# Substitutions in a minibinder against a Roadblock/LAMTOR2 domain protein

The target is a Roadblock/LAMTOR2 domain-containing protein from Pleurocapsa sp. SU_196_0.

Target sequence: MNADIISHAIYDIRQSISEAMITSNLTGPEGVVLVSYNANAAIGFAATLTDFVKDTLKASGFAALGRLQMARFSNNALGVTFVKGDYAWFMLLDLNKVSLGMVTTYVTPRATRALDAAIECVALEVLL

Starting binder: DEYDLEGPIVFLAPAESPEEQARLSREFFEFQAGYLERFLAGDEPVSALKRYVGRRYLELVREALAQ

Predicted structure:
Amino acid sequence: MNADIISHAIYDIRQSISEAMITSNLTGPEGVVLVSYNANAAIGFAATLTDFVKDTLKASGFAALGRLQMARFSNNALGVTFVKGDYAWFMLLDLNKVSLGMVTTYVTPRATRALDAAIECVALEVLL
Amino acid sequence: DEYDLEGPIVFLAPAESPEEQARLSREFFEFQAGYLERFLAGDEPVSALKRYVGRRYLELVREALAQ
């Protein structure tokens, strides 16, 4: 895993959506946090949900190919969880500041490619 | 914590067609419901927060399956 690829992807996504990214965490095996942005904004509930998404995807066998789950939260926020293998990348996005269309057409495809590249340890620019 | 689950939830997986995506999504939600049901019925000590989140998550998974 090359976690710097995820750090760069967070930076790039934030250049487009700015404060709409409330928080983001990349967790690896045993729940070890590898990358975080604004970690204090949504601790507890979001981390627990991310663990459930990760655990169910791993137990089902779906995690090997990469999977995405979205869930609506209170205060017009959207939680997006990307899981592949033993890694989970969670983002909480403020839908008052970014449209769902921007999330689905820009954020999620870019995040999916970045997670794939980070796990396979390839340069992100090859995938852009 | 200011953010709580409200739903709905959507599961997306690589798929060759919208029909395959819908089938994979249903299969995964069915698995999730079973997993969460066993978790909530289990005897293992877990935090109150984890139990609450698991119950809320199961409710949303069941709503997704009811469609």

All structures and binding effects here are model predictions, and experiments might show otherwise.

## The binder's helices and the adjoining strand

Step 1 is F29Y, in the binder's first helix, where Phe29 grazes target Gln69. The substitution is predicted to make the binder bind worse. Tyr29 has no stable target contact, and binder Pro8 loses its backbone hydrogen bond to target Arg72. The added hydroxyl may disturb how the binder sits.

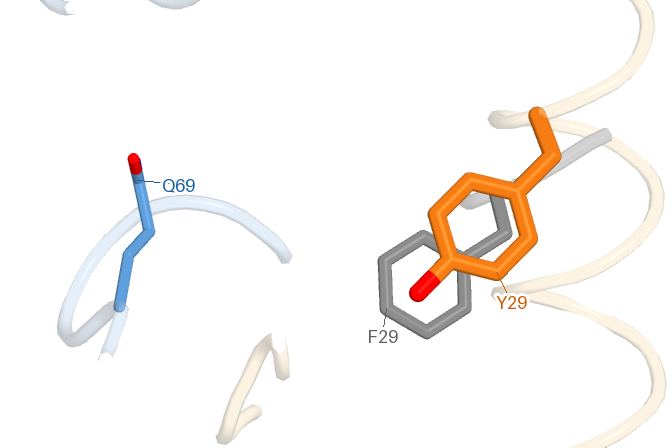
F29Y near target Gln69, with the old side chain gray, the new one orange and target residues blue. The close-ups each come from a single predicted structure, whose polar contacts are dashed; the text follows the consensus of the predictions, so the two can differ.

Step 2, L36Y/Y52N, changes binder Leu36, which rests against target Phe52, and binder Tyr52, against target Phe45. Predicted binding is worse than that of the incumbent, the best design so far. Tyr36 keeps its partner, but Asn52 makes no lasting contact. Uncovering the target's Phe45 ring is a plausible cost, though neither substitution is tested alone.

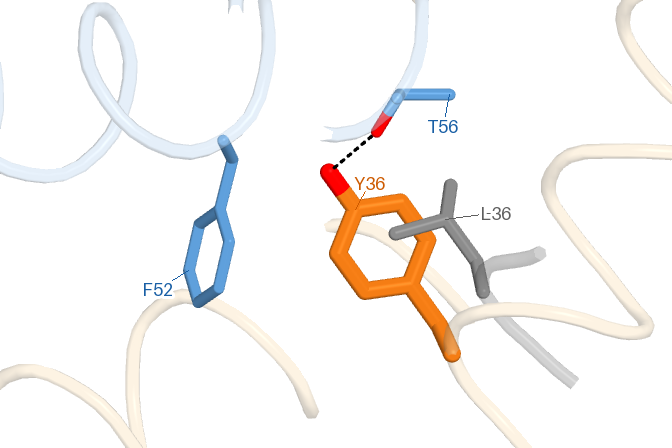
L36Y with target Phe52 and Thr56.

Step 3 is L49I/Y57K, in the second helix. Binder Leu49 touches target Gly44, while binder Tyr57 contacts target Leu49, Phe52 and Val53 and hydrogen-bonds to Gln69. Of the incumbent and this variant, the better predicted binder is the incumbent. Ile49 shifts to target Phe45, and Lys57 retains only target Leu49. A flexible, charged chain probably fills this hydrophobic site poorly.

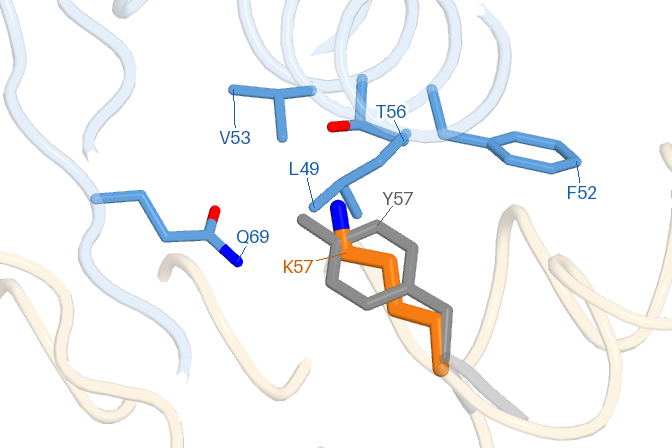
Y57K with target Leu49, Phe52, Val53, Thr56 and Gln69.

Step 4 is L12P/F39Y. Binder Leu12, in the strand, meets target Leu68 through both packing and a backbone hydrogen bond; binder Phe39 touches target Phe52. The pair weakens modelled binding. Both new residues keep their packing partners, but the hydrogen bond disappears. Proline has no amide hydrogen to donate, so it likely frays the pairing between the strands.

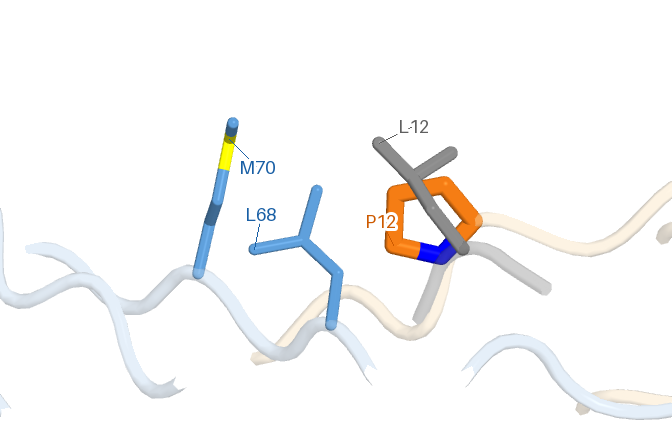
L12P with target Leu68 and Met70.

Step 5 examines G7E/Y35N. Binder Gly7 pairs with the backbone of target Arg72, and binder Tyr35 covers target Thr56 and Ala59. Predicted binding is diminished. The model cannot place this variant reliably, so its contacts offer no explanation. Crowding at the glycine site and loss of the aromatic cover are both possibilities.

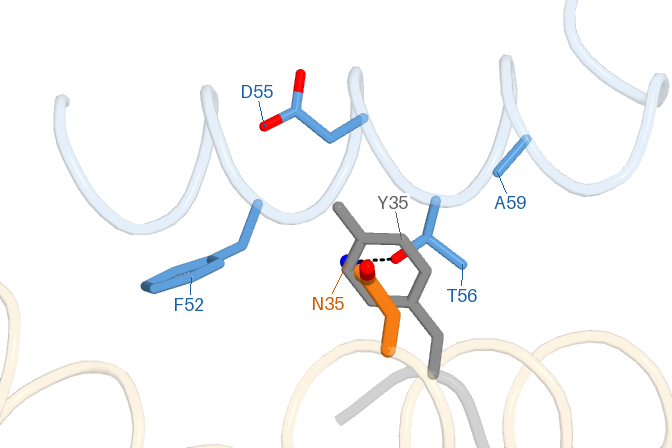
Y35N with target Phe52, Asp55, Thr56 and Ala59.

Step 6 is D1F/V10N. Binder Asp1 only brushes target Ala42 and Phe45, and binder Val10 pairs with the backbone of target Met70. The substitutions leave predicted binding about the same. Phe1 settles against target Phe45, and Asn10 keeps the pairing. Position 10 seems to contribute mainly through its backbone, although opposing effects could cancel.

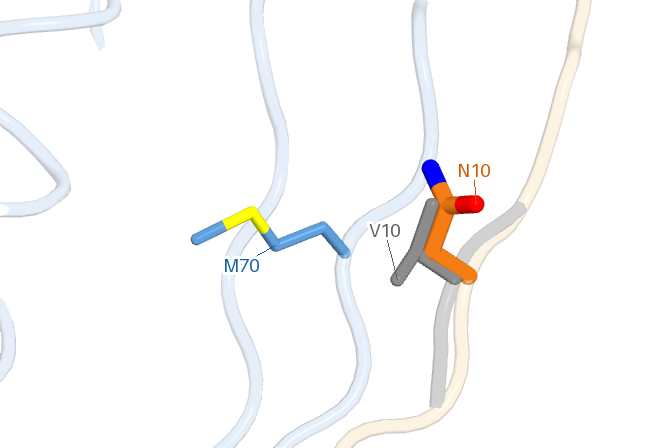
V10N with target Met70.

## The hydrophobic face and the strand's far end

Step 7, Y57F, removes the hydroxyl from binder Tyr57, which sits among target Leu49, Phe52 and Val53 and hydrogen-bonds to Gln69. Predicted binding is better than the incumbent's, and the variant takes its place. Phe57 touches the same residues without the hydrogen bond. The ring appears to be what matters, and the bond may not have repaid the cost of burying a polar group.

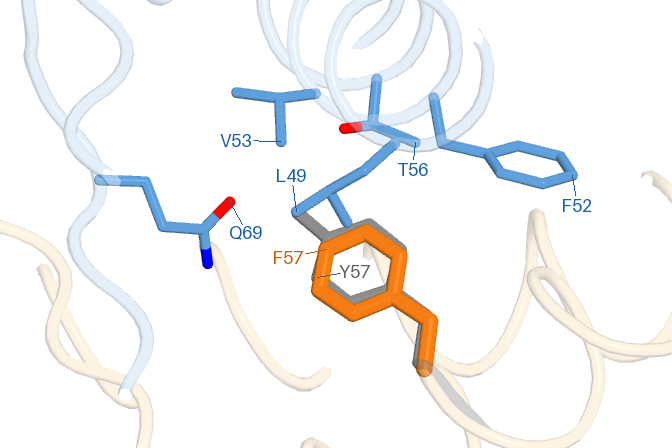
Y57F with target Leu49, Phe52, Val53, Thr56 and Gln69.

Step 8 is F28I/L49R. Binder Phe28 lies against target Thr56, Leu57, Ser60 and Phe62, and binder Leu49 now touches target Gly44 and Phe45. Between incumbent and variant, the prediction favors the variant, so both substitutions are carried forward. Ile28 keeps just the hydrophobic partners, target Leu57 and Phe62, while Arg49 preserves its predecessor's contacts. Binder Glu2 gains a hydrogen bond to the backbone of target Phe45. A smaller residue at 28 may seat the helix better, but the credit cannot be divided.

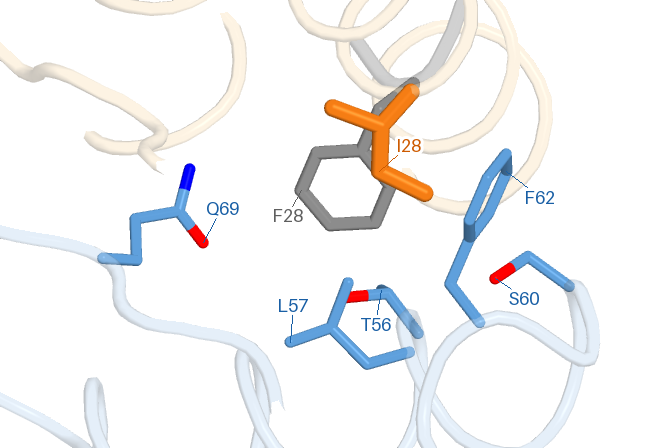
F28I with target Thr56, Leu57, Ser60, Phe62 and Gln69.

Step 9 is L12M/A15G. Binder Leu12 pairs with and leans on target Leu68, while Ala15, in the following loop, has no regular target partner. The pair improves computed binding and joins the incumbent. Met12 keeps both interactions, and Gly15 stays clear of the target. Nearby, binder Phe11 gains target Phe62, and binder Pro14 gains target Leu68 and Thr112. Added flexibility may let this end of the strand settle more closely.

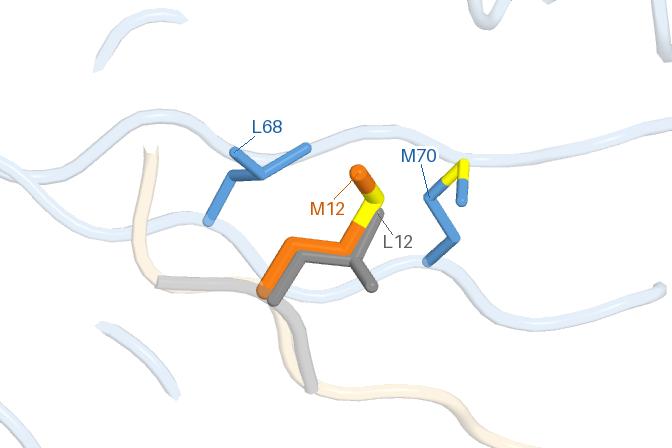
L12M with target Leu68 and Met70.

## The N-terminal loop and the flanks of the strand

Step 10 examines L5R/L24K. Binder Leu5 nestles against target Leu49 and Phe73, and binder Leu24, in the first helix, against target Phe62. Predicted binding is greatly diminished. Arg5 only skims the surface, and Lys24 lands near the like charge of target Arg67. Lost hydrophobic packing and repulsion probably both contribute.

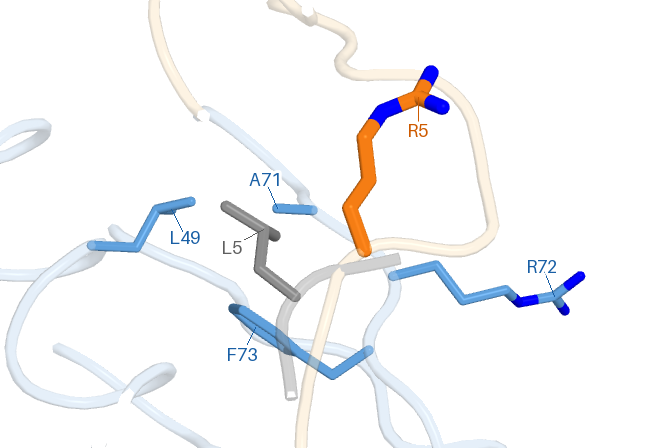
L5R with target Leu49, Ala71, Arg72 and Phe73.

Step 11 is D1S/F29M. In the incumbent, binder Asp1 has no persistent target contact and Phe29 lightly touches target Gln69. The substitutions are predicted to make the binder bind far worse. Neither new residue engages the target, and binder Phe11 and Leu24 both leave target Phe62. Direct contacts hardly explain so large a drop; together with step 1, it suggests that Phe29 supports the binder's own shape.

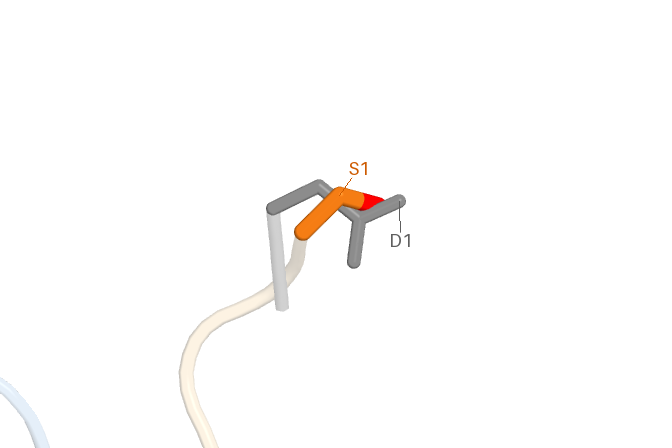
D1S, with no target residue close enough to be drawn.

Step 12 is D4N/F57L. Binder Asp4 touches target Phe45 and hydrogen-bonds with Ser74 through the backbone; binder Phe57 contacts target Leu49, Phe52 and Val53. Modelled binding is far worse than the incumbent's. Asn4 keeps the hydrogen bonds but loses target Phe45, and Leu57 no longer reaches target Val53. Alongside the lysine and phenylalanine results, this suggests that position 57 needs a ring's bulk, though D4N may share the cost.

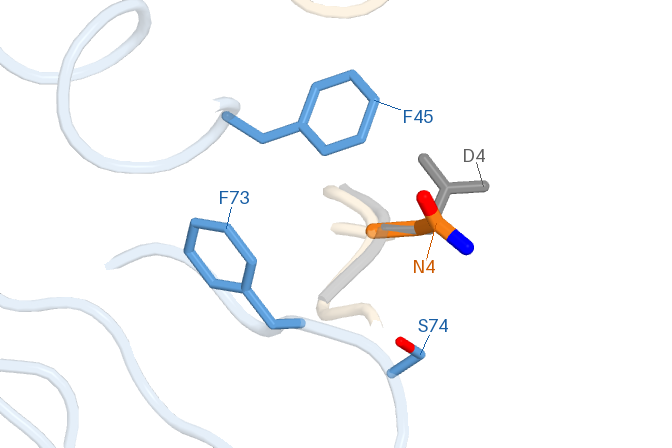
D4N with target Phe45, Phe73 and Ser74.

Step 13 is V10I/P14R. Binder Val10 pairs with target Met70, and binder Pro14 rests on target Leu68 and Thr112. Of the two designs, the incumbent is expected to bind better. Ile10 maintains the pairing. Arg14 forms a salt bridge with target Asp116 and a hydrogen bond to the backbone of Leu65, but approaches the positive Lys84. These polar gains apparently fail to replace proline's packing and rigidity.

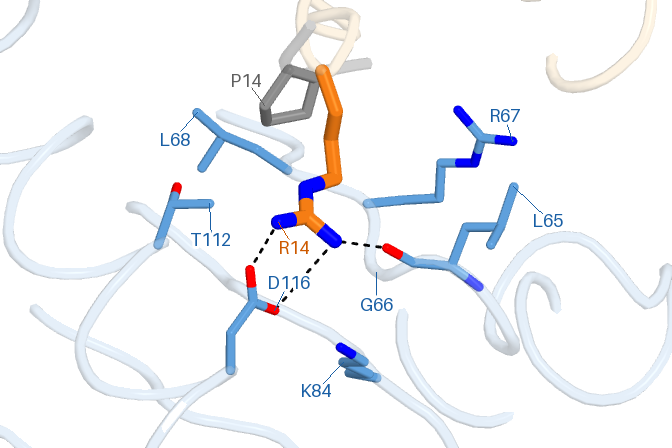
P14R with nearby target residues, including Leu65, Leu68, Lys84, Thr112 and Asp116.

Step 14 is I9K/V53T. Binder Ile9 touches target Ala71, and binder Val53 sits among target Phe45, Thr48, Leu49 and Phe52. The pair sharply weakens predicted binding. Lys9 makes only glancing contacts, Thr53 loses target Phe45, and binder Pro8 loses its backbone bond to target Arg72. Both substitutions put polar groups into nonpolar surroundings, which is the likely penalty.

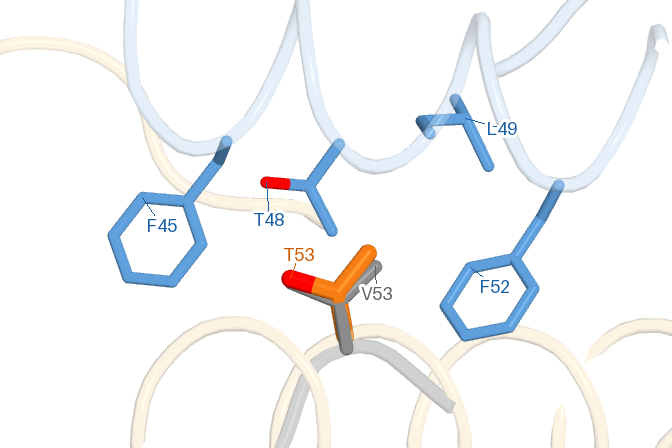
V53T with target Phe45, Thr48, Leu49 and Phe52.

Step 15 examines A13R/K50F. Binder Ala13 lies against target Arg67, and binder Lys50 along target Thr48 and Phe52. Computed binding is strongly diminished. Arg13 contacts target Leu65 instead, Phe50 finds no new partner, and binder Phe11 loses target Phe62. An arginine may be unwelcome beside target Arg67, but the contacts do not account for the size of the loss.

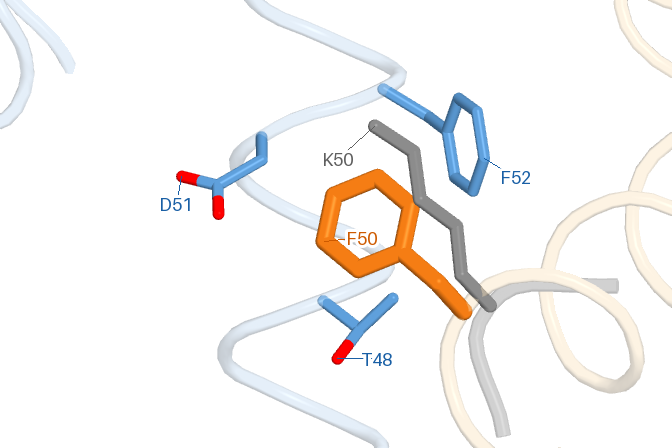
K50F with target Thr48, Asp51 and Phe52.

Step 16 is D4W/I9W. Binder Asp4 engages target Phe45 and Ser74, and binder Ile9 meets target Ala71. The substitutions make the binder bind far worse in the model. Trp4 keeps the hydrogen bonds, and Trp9 adds contact with target Met70. However, binder Pro8 loses its bond to target Arg72, and binder Pro14 leaves target Leu68. The bulky rings may pry the strand out of position.

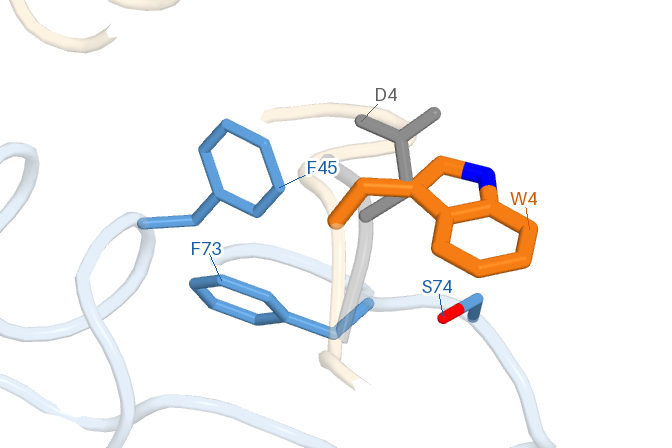
D4W with target Phe45, Phe73 and Ser74.

Step 17 is P8V/L24M. Binder Pro8 lies against target Arg72 and hydrogen-bonds to its backbone, while binder Leu24 touches target Phe62. Predicted binding falls far below the incumbent's. Met24 keeps its partner, but Val8 loses target Arg72 and merely brushes Met70 and Ala71. Binder Phe11 also loses target Leu57, Phe62 and Arg67. Proline's constrained backbone probably helps align the whole strand.

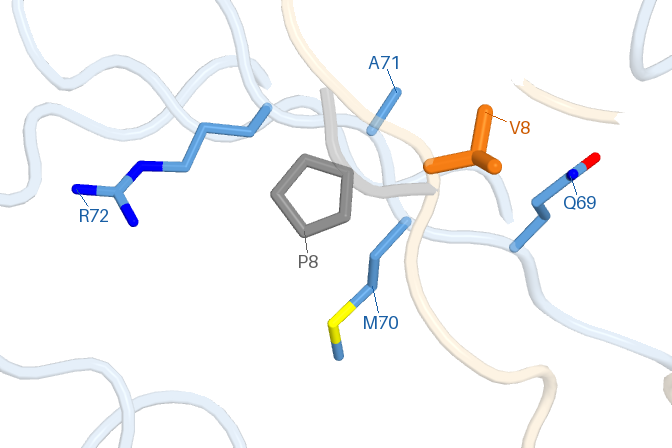
P8V with target Gln69, Met70, Ala71 and Arg72.

Step 18 is E6Q/R49T. Binder Glu6 pairs with the backbone of target Arg72 and touches Phe73 and Ser74; binder Arg49 contacts target Gly44 and Phe45. Neither incumbent nor variant is clearly the better predicted binder, so the incumbent stays. Gln6 preserves every contact, and Thr49 keeps target Phe45. Neither charge appears essential, which hints that F28I mattered more than L49R in step 8.

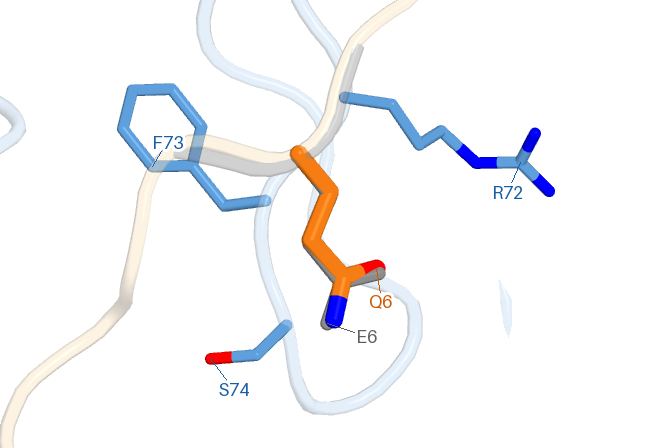
E6Q with target Arg72, Phe73 and Ser74.

## The whole interface

The best design carries L12M/A15G/F28I/L49R/Y57F. It is predicted to bind far better than the starting binder, and its modelled interface is a confident one.

Final binder: DEYDLEGPIVFMAPGESPEEQARLSREIFEFQAGYLERFLAGDEPVSARKRYVGRRFLELVREALAQ

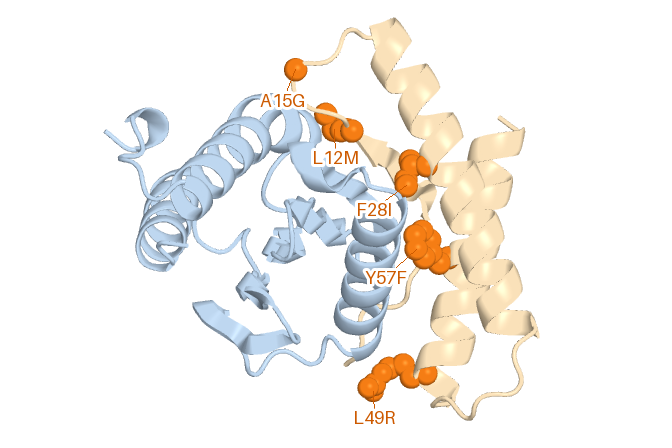
The final complex, with the target pale blue, the binder pale orange and side chains that differ from the start as orange spheres.

The predictions favor a binder that pairs its backbone with the target's exposed strand, from Leu68 to Ser74, using binder positions 4, 6 to 8, 10 and 12. They favor keeping Gly7, Pro8, Ile9 and Pro14, with methionine at 12 and glycine at 15. Polar side chains seem acceptable at 6 and 10, where the backbone bonds persist.

They also favor nonpolar cover for the target's helical face. Binder Val53 and Phe57 meet the patch formed by target Phe45, Leu49, Phe52 and Val53, supported by binder Leu5, Leu36, Phe39 and Tyr52. Binder Phe11, Leu24 and Ile28 gather around target Phe62, and binder Tyr35 covers target Thr56. Phenylalanine is preferred at 57 and worth keeping at 29, while binder position 49 looks tolerant.

Most substitutions came in pairs, so the warnings are inferences: avoid proline at 12, tryptophan or lysine at 9, polar replacements at 5, 53 or 57, and new positive charges near target Arg67 or Lys84. Extra contacts appear to be worth little if they unsettle the strand pairing.